Substitutions in a nanobody against a Phenylobacterium transcriptional regulator

The starting design was a 121-residue nanobody modelled against a helix-turn-helix transcriptional regulator from Phenylobacterium sp. All structures, and all judgments of whether binding rose, fell or held, were computed rather than measured.

Target sequence: MTTRIDALRFPGPGSDPPPRGSPLLEAAISRRLRVTLSYCDRCGFPTLRRVRPLAIVAGPRGALLIAWCERRRDFRNFRLDRICALRPGSRFPETQGKELADYLGGGWI

Starting design: QWQLVESGGGLVQAGGSLRLSCTASGFTLEYYAVAWYRQTAGNEREWVAFISFLGFTDYAKSVKGRFTISRDNAKNTVYLQMNSLKPEDTAVYYCATFVIDLDRERVFLYWGQGTPVTVSS

Computed backbone of the complex, before any changes:
């Protein structure tokens, strides 16, 4: 749904910058490394997610990691503030259907 | 109110260059990821280039090495430098910014109006 933007309020000029990702996550994106995320819910019981990290997108209150989740065999967005730990892994190859381009071209929302 | 306005499109000979601009008003573009898309008549919009708020870039295979996305935060503007243009690059070019819904973990695109580019042989 592309026209709901008017219901969202964002800070104007002079707002604090959004939170940044970790240097390790940024490096994994640029070097095409899989990562295992310890993803924490509100109760602090983490689950492990092995993902191909593709991009970080941000707004004034936080940021999301766009990733291909290997267990789900689908794209998923992860809140950066819920990543309790991450460990880099093996390189991942360019794979049709699992790239940022596929997320961006396969529909938003 | 938010606005994205593309400019810099036009008619160019194959092998030529154009620089497209995407200028935001009503919000600070620096804090948002931006992508360029393009669309030919009767087809879906095709992703072309991406730049994150952190400065990471990525490109569609068909344009890699020929197109460069960059940002000038002082001018609230993102650019697409298009070199070595080919007739198949003919399209309407759109910029879009990424809007997040953190609570739902969802991403939305906010679109500009588009700027036409024609590459003749």
């Amino acid at each position: 749904m592309t026209t709901r933007i008017d219901a969202l309020r964002f800070p104007g000029p002079g707002s604090d910058p959004p939170p940044r990702g970790s240097p390790l996550l940024e490096a994994a994106i640029s070097r095409r490394l899989r990562v295992t995320l310890s993803y924490c819910d509100r109760c602090g019981f983490p689950t492990l997610r092995r993902v191909r990290p593709l991009a970080i997108v941000a707004g004034p209150r936080g940021a999301l990691l766009i990733a291909w989740c290997e267990r789900r065999r689908d794209f998923r967005n992860f809140r950066l503030d819920r990543i309790c730990a991450l460990r880099p892994g093996s390189r991942f190859p360019e794979t049709q259907g699992k790239e940022l381009a596929d997320y961006l071209g396969g529909g938003w929302i | 109110q938010w606005q994205l306005v593309e400019s810099g499109g036009g008619l160019v000979q194959a092998g030529g260059s154009l620089r497209l601009s995407c200028t935001a008003s009503g919000f600070t573009l620096e804090y948002y990821a931006v992508a360029w898309y393009r669309q030919t008549a009767g087809n879906e919009r095709e992703w072309v280039a991406f730049i994150s708020f952190l400065g990471f870039t990525d490109y569609a295979k068909s344009v890699k090495g020929r197109f460069t996305i960059s940002r000038d935060n002082a001018k609230n503007t993102v650019y697409l430098q298009m070199n070595s243009l080919k007739p198949e690059d003919t399209a309407v070019y759109y910029c879009a910014t990424f809007v997040i819904d953190l609570d739902r973990e969802r991403v939305f695109l906010y679109w500009g109006q588009g700027t036409p580019v024609t590459v003749s042989s």

Numbering is sequential along each chain and follows no antibody scheme. The binder's CDR3 loop laid Ile100 and Leu102 across the target segment from Val57 to Leu64, while its Asp103 and Glu105 paired with target arginines. CDR1 and CDR2 met the target loop around Pro18, and binder Tyr37, Trp47 and Phe50 gathered around target Leu104. Each round altered the best design so far, called the template.

Round 1. The substitution p.Tyr31Asn replaced a CDR1 ring that rested on target Pro17 and Pro18. It was expected to weaken the complex greatly. The variant could not be placed reliably, so its contacts were unknown. Aromatic rings stack well on prolines, and a small amide probably could not supply that surface.

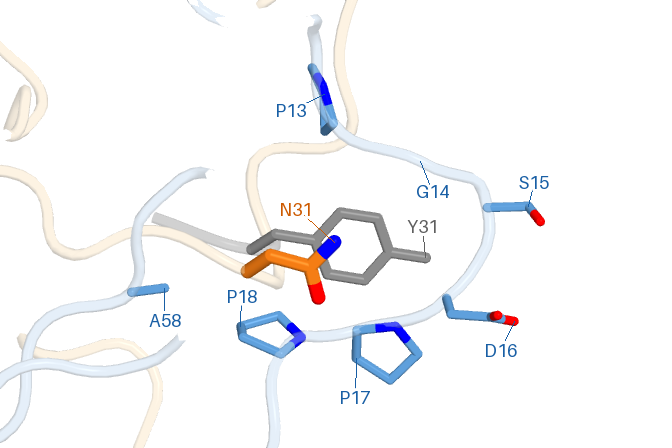
The p.Tyr31Asn site, with the old side chain gray, the new one orange, and target residues including Pro17 and Pro18 blue. In every panel, a dashed line is a polar contact in that particular model; only those that persist from model to model count as bonds in the text.

Round 2. In CDR3, p.Arg106Lys changed a residue that only grazed target Leu64, Asn77 and Ile109. Applied to the template, it was predicted to favor binding strongly and was carried forward. Lysine also made little contact, but binder Tyr32, Val99 and Val107 gained contacts with target Gly59, Leu8 and Ile109, respectively. The benefit may have been indirect, since lysine's own contacts did not explain it.

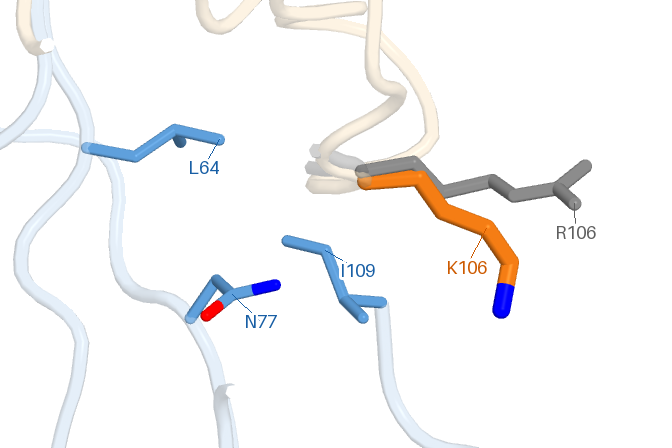
The p.Arg106Lys site with target Leu64, Asn77 and Ile109.

Round 3. This round combined p.Thr28Trp in CDR1 with p.Lys106Trp. Threonine had brushed target Gly12 and Pro13, and lysine target Leu64 and Asn77. The variant was predicted to bind far less tightly than the template. Trp28 lay against target Pro11 through Pro13, Trp106 remained peripheral, and binder Val99 lost target Leu8 and Phe10. Added bulk may have disturbed the loops, though neither substitution could be blamed alone.

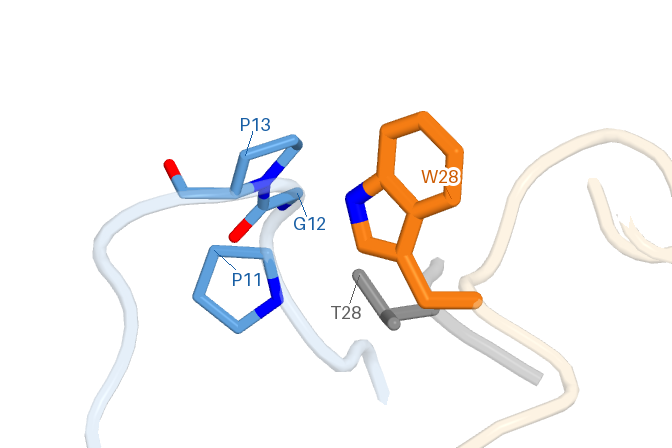
The p.Thr28Trp site with target Pro11, Gly12 and Pro13.

Round 4. In CDR3, p.Phe98Leu accompanied p.Val107Ile. Phenylalanine had touched target Val57, Leu104 and Ile109, and valine only Ile109. Introduced together, they improved computed binding, and both entered the template. Leu98 gave up target Leu104, while Ile107 reached target Val57, Leu64, Ile66, Asn77, Tyr103 and Ile109. The pair plausibly fitted this largely hydrophobic patch better.

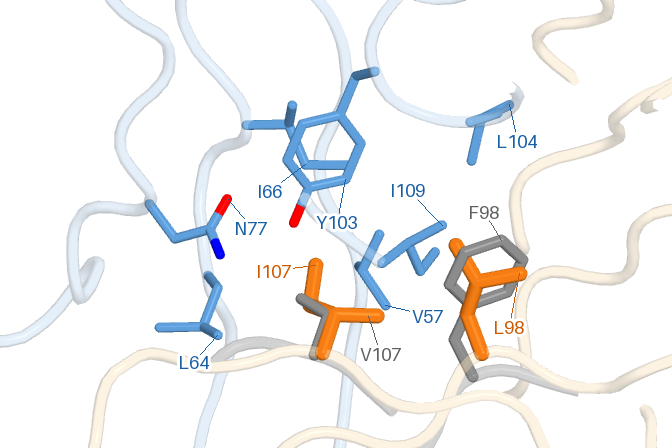
The p.Phe98Leu and p.Val107Ile sites with target Val57, Leu64, Leu104 and Ile109.

Round 5. The substitution p.Ile100Trp enlarged a residue seated on target Val57, Ala58, Gly59, Ala63 and Leu64. Predicted affinity fell sharply. Tryptophan formed a backbone hydrogen bond with target Ala58 and reached Gly62 and Arg79, but binder Leu102 lost target Gly62 and Leu64. The large ring probably crowded its neighbor.

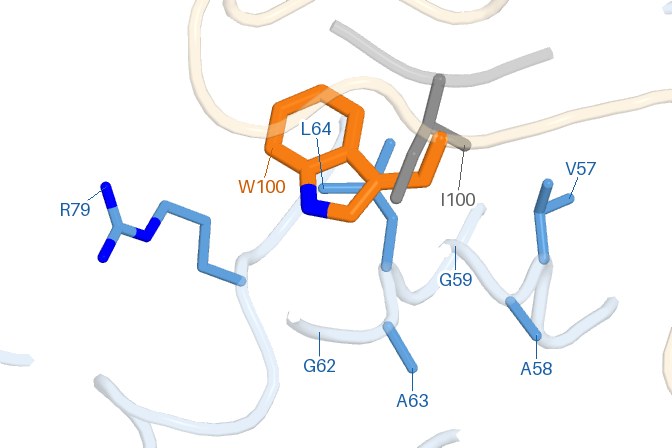
The p.Ile100Trp site with target Ala58, Gly62, Leu64 and Arg79.

Round 6. In CDR3, p.Phe108His replaced a ring with no stable target contact in the template. With this change, binding was expected to be comparable, and the template stood. Histidine found no steady partner either, suggesting that this side chain contributed little.

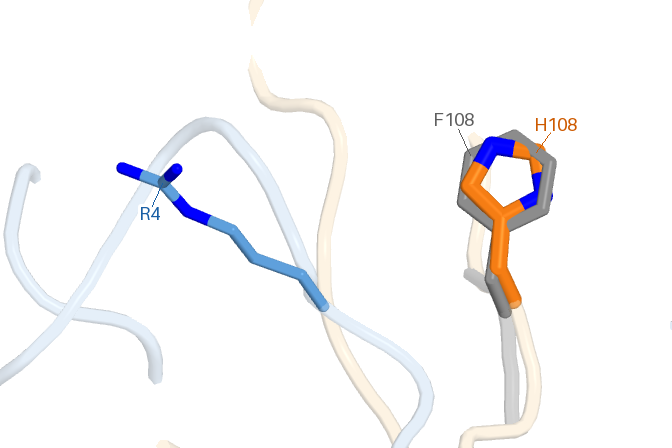
The p.Phe108His site with target Arg4.

Round 7. The substitution p.Asp103Glu lengthened an acid that formed salt bridges with target Arg61 and Arg79. It was expected to leave the complex about as stable and was not kept. Glutamate only skimmed target Arg42 and Arg79, and binder Glu105 lost its bridge to target Arg82. Such bridges may have been worth little, as is common when water competes for the charges.

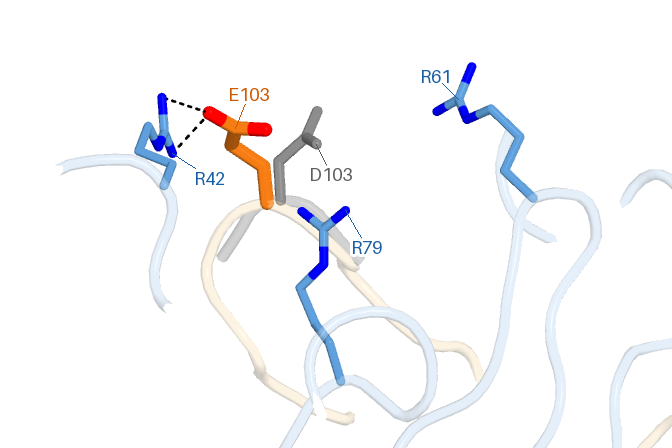
The p.Asp103Glu site with target Arg42, Arg61 and Arg79.

Round 8. In CDR2, p.Leu54Asp replaced a leucine lying against target Arg20 and Glu26. Applied to the template, it was modelled as roughly binding-neutral and was not adopted. Aspartate sat near the like charge of target Glu26. Solvent or the nearby arginine may have softened the repulsion.

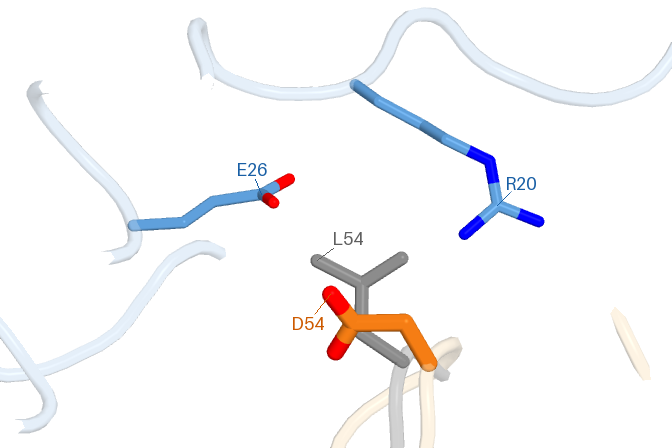
The p.Leu54Asp site with target Arg20 and Glu26.

Round 9. With p.Leu54His, the same leucine beside target Arg20 and Glu26 became a polar ring. The variant was predicted to bind about as well as the template, which was retained. Histidine hardly reached either residue, suggesting that leucine's packing was dispensable.

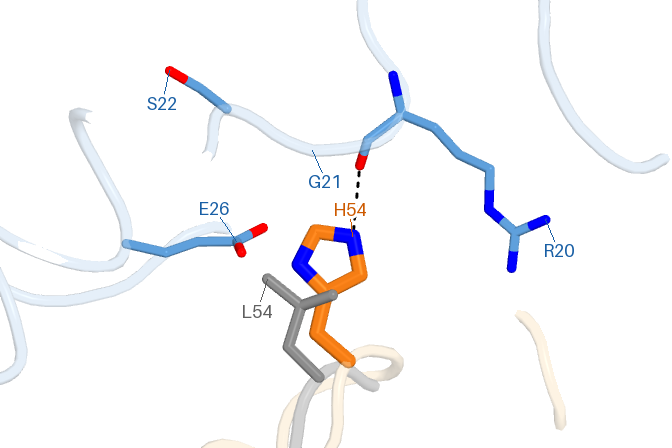
The p.Leu54His site with target Arg20, Gly21, Ser22 and Glu26.

Round 10. This round paired p.Asp58Leu in CDR2 with p.Ile100Tyr. Aspartate had grazed target Leu100 and Ala101, while isoleucine covered target Val57 through Gly59, Ala63 and Leu64. Together they severely impaired computed binding. Leu58 settled against target Leu100 and Ala101, but Tyr100 lost target Val57 and Gly59, and the binder shifted. An oversized ring at binder position 100 would fit round 5, although the two effects were not separated.

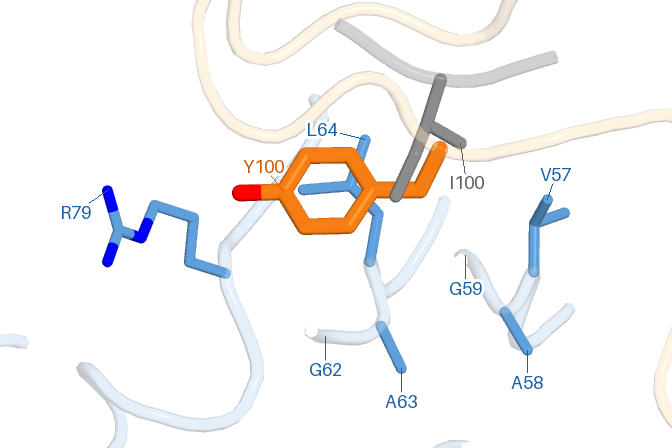
The p.Ile100Tyr site with target Val57, Ala58, Gly59 and Leu64.

Round 11. The substitution p.Phe108Tyr added a hydroxyl to a ring without a lasting target partner. It left predicted affinity essentially as it was, and phenylalanine stayed. Tyrosine likewise made no steady contact, consistent with a position outside the working interface.

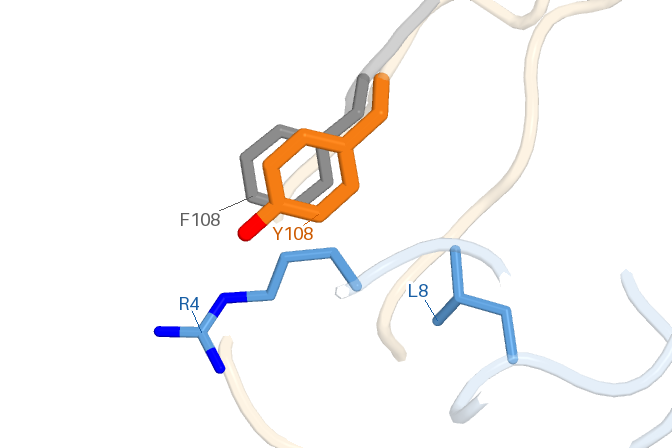
The p.Phe108Tyr site with target Arg4 and Leu8.

Round 12. The reversion p.Ile107Val shortened a side chain nestled among target Val57, Leu64, Ile66, Asn77, Tyr103 and Ile109. Binding was expected to be comparable, and isoleucine stayed. Valine held only target Ile109, so the extra contacts apparently mattered little. This pointed to p.Phe98Leu as the likelier source of the gain in round 4.

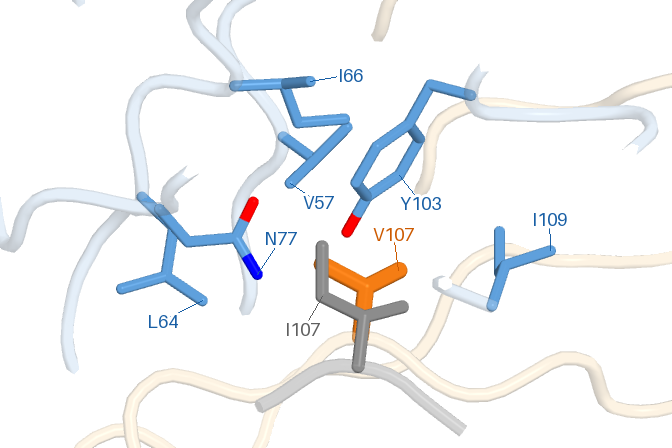
The p.Ile107Val site with target Val57, Ile66, Tyr103 and Ile109.

Round 13. In CDR3, p.Leu102Tyr replaced a leucine touching target Arg61, Gly62, Leu64 and Arg79. It was expected to leave the complex's strength about unchanged and was not kept. Tyrosine added target Ala63 and a hydrogen bond to Asp81, while contacts around target Pro18 rearranged. The new bond may merely have replaced one to water.

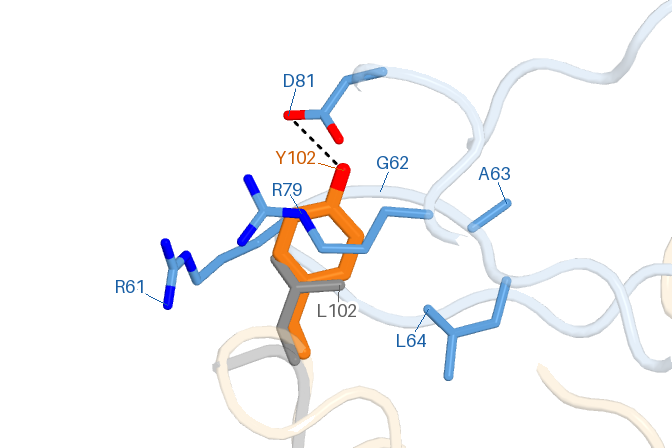
The p.Leu102Tyr site with target Arg61, Arg79 and Asp81.

Round 14. The substitution p.Ile100Val trimmed the residue covering target Val57 through Gly59, Ala63 and Leu64. It was computed to be about binding-neutral, leaving the template in place. Valine kept all those partners except Ala63. Set beside the aromatic variants, this suggested that a compact, branched side chain suited the site.

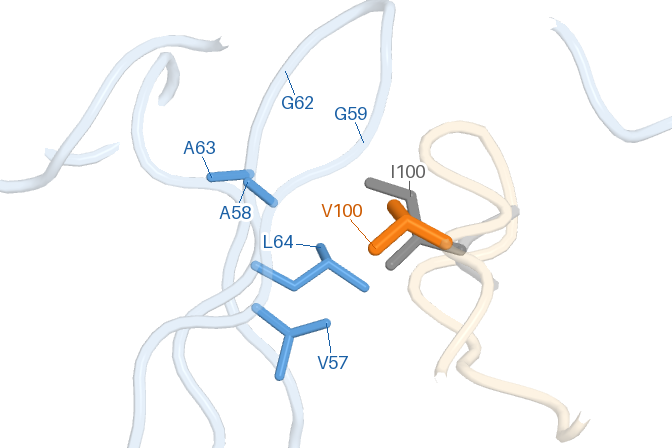
The p.Ile100Val site with target Val57, Ala58, Ala63 and Leu64.

Round 15. In CDR2, p.Phe53His changed a ring resting on target Pro18, Arg20 and Ala58. The variant was predicted to bind more tightly and became the template. Histidine hydrogen-bonded to the backbone of target Arg20 and lay against Ile56 and Ala58. Binder Tyr31 traded target Pro17 and Pro18 for Arg20 and Pro60, gaining a backbone hydrogen bond to Arg20. A smaller, polar ring probably suited the loop's available backbone groups.

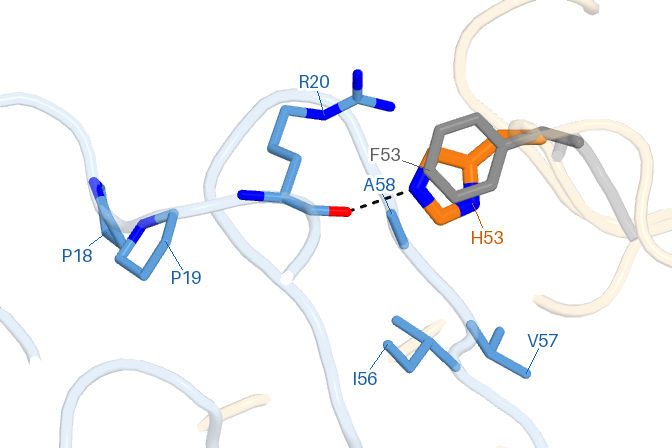
The p.Phe53His site with target Pro18, Arg20, Ile56 and Ala58.

Round 16. The substitution p.Leu102Trp enlarged the leucine against target Arg61, Gly62, Leu64 and Arg79. It had no appreciable effect on modelled binding and was not adopted. Tryptophan added target Ala63 and Asp81, while binder Tyr32 and Ile100 lost target Gly59. As with tyrosine, gains and losses may have cancelled.

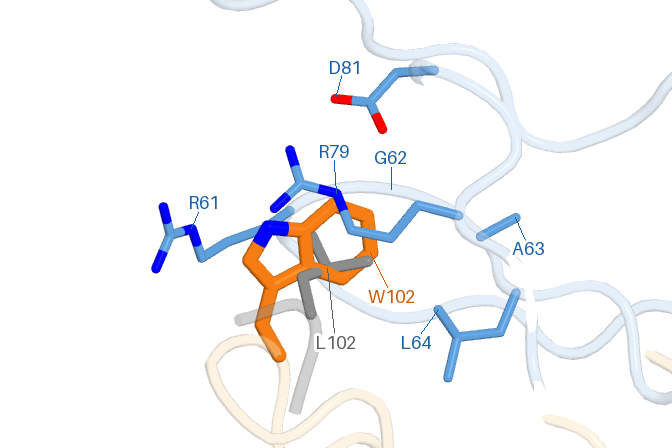
The p.Leu102Trp site with target Arg61, Ala63, Arg79 and Asp81.

Round 17. Here p.Ala33Trp in CDR1 accompanied p.Leu54Tyr. Alanine had touched target Val57, and leucine target Glu26. The pair weakened predicted affinity greatly. Trp33 reached target Ala55, Val57 and Leu100, Tyr54 made only glancing contact, and the binder shifted, pulling its Tyr31 off target Arg20 and Pro60. Since position 54 had tolerated other changes, crowding by Trp33 was the likelier cause, though it was not tested alone.

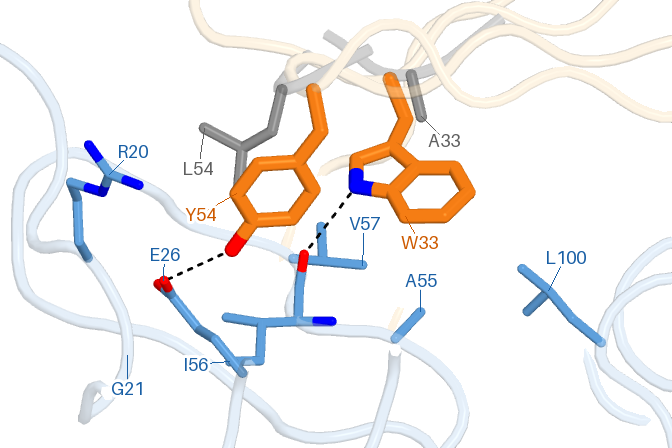
The p.Ala33Trp and p.Leu54Tyr sites with target Glu26, Ala55, Val57 and Leu100.

Round 18. The reversions p.His53Phe and p.Lys106Arg came together. Histidine had bonded to the backbone of target Arg20, while lysine brushed target Leu64 and Asn77. With both made, binding was expected to be poorer. The binder shifted, Phe53 returned to target Pro18, and Arg106 remained peripheral. Losing both hydrogen bonds to target Arg20 plausibly contributed, but each reversion's share was unresolved.

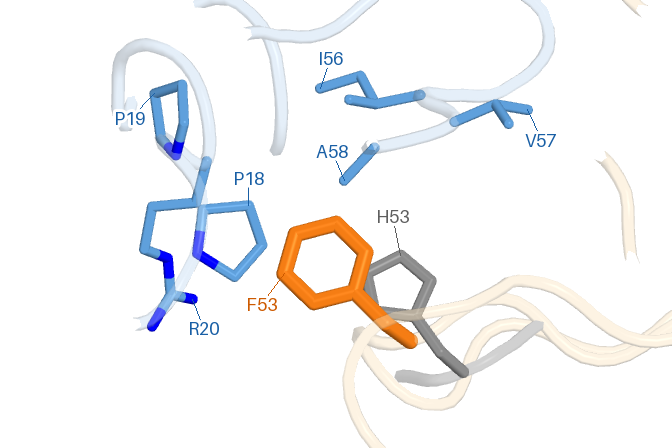
The p.His53Phe site with target Pro18, Arg20, Ile56 and Ala58.

The best design was the template from round 15, carrying p.Phe53His, p.Phe98Leu, p.Arg106Lys and p.Val107Ile. Its interface was modelled with confidence, and it was predicted to bind far better than the start.

Final design: QWQLVESGGGLVQAGGSLRLSCTASGFTLEYYAVAWYRQTAGNEREWVAFISHLGFTDYAKSVKGRFTISRDNAKNTVYLQMNSLKPEDTAVYYCATLVIDLDREKIFLYWGQGTPVTVSS

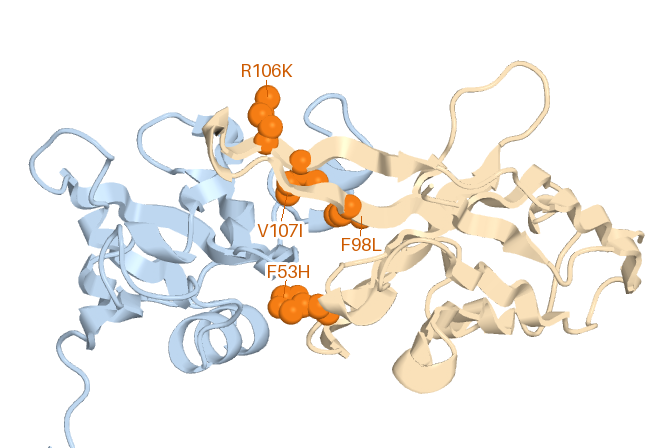
The final complex, with the target pale blue, the binder pale orange and side chains that differ from the start as orange spheres.

Overall, the predictions favored compact hydrophobic side chains over the target patch around Val57, Leu64 and Ile109: leucine at binder position 98, and isoleucine or valine at 100 and 107. Near target Arg20 they favored binder Tyr31 and a hydrogen-bonding His53. Lysine was preferred to arginine at binder position 106, for unclear reasons. Binder Tyr37, Trp47 and Phe50 around target Leu104, and binder Glu105 beside target Arg76 and Arg82, also formed part of the interface but were never varied.

Binder positions 54, 102, 103 and 108 accepted the single substitutions tried without predicted benefit, even when contacts were added. The predictions argued against replacing binder Tyr31 with asparagine, against a large ring at binder position 100 and, less certainly because they came in paired changes, against tryptophan at 28, 33 or 106.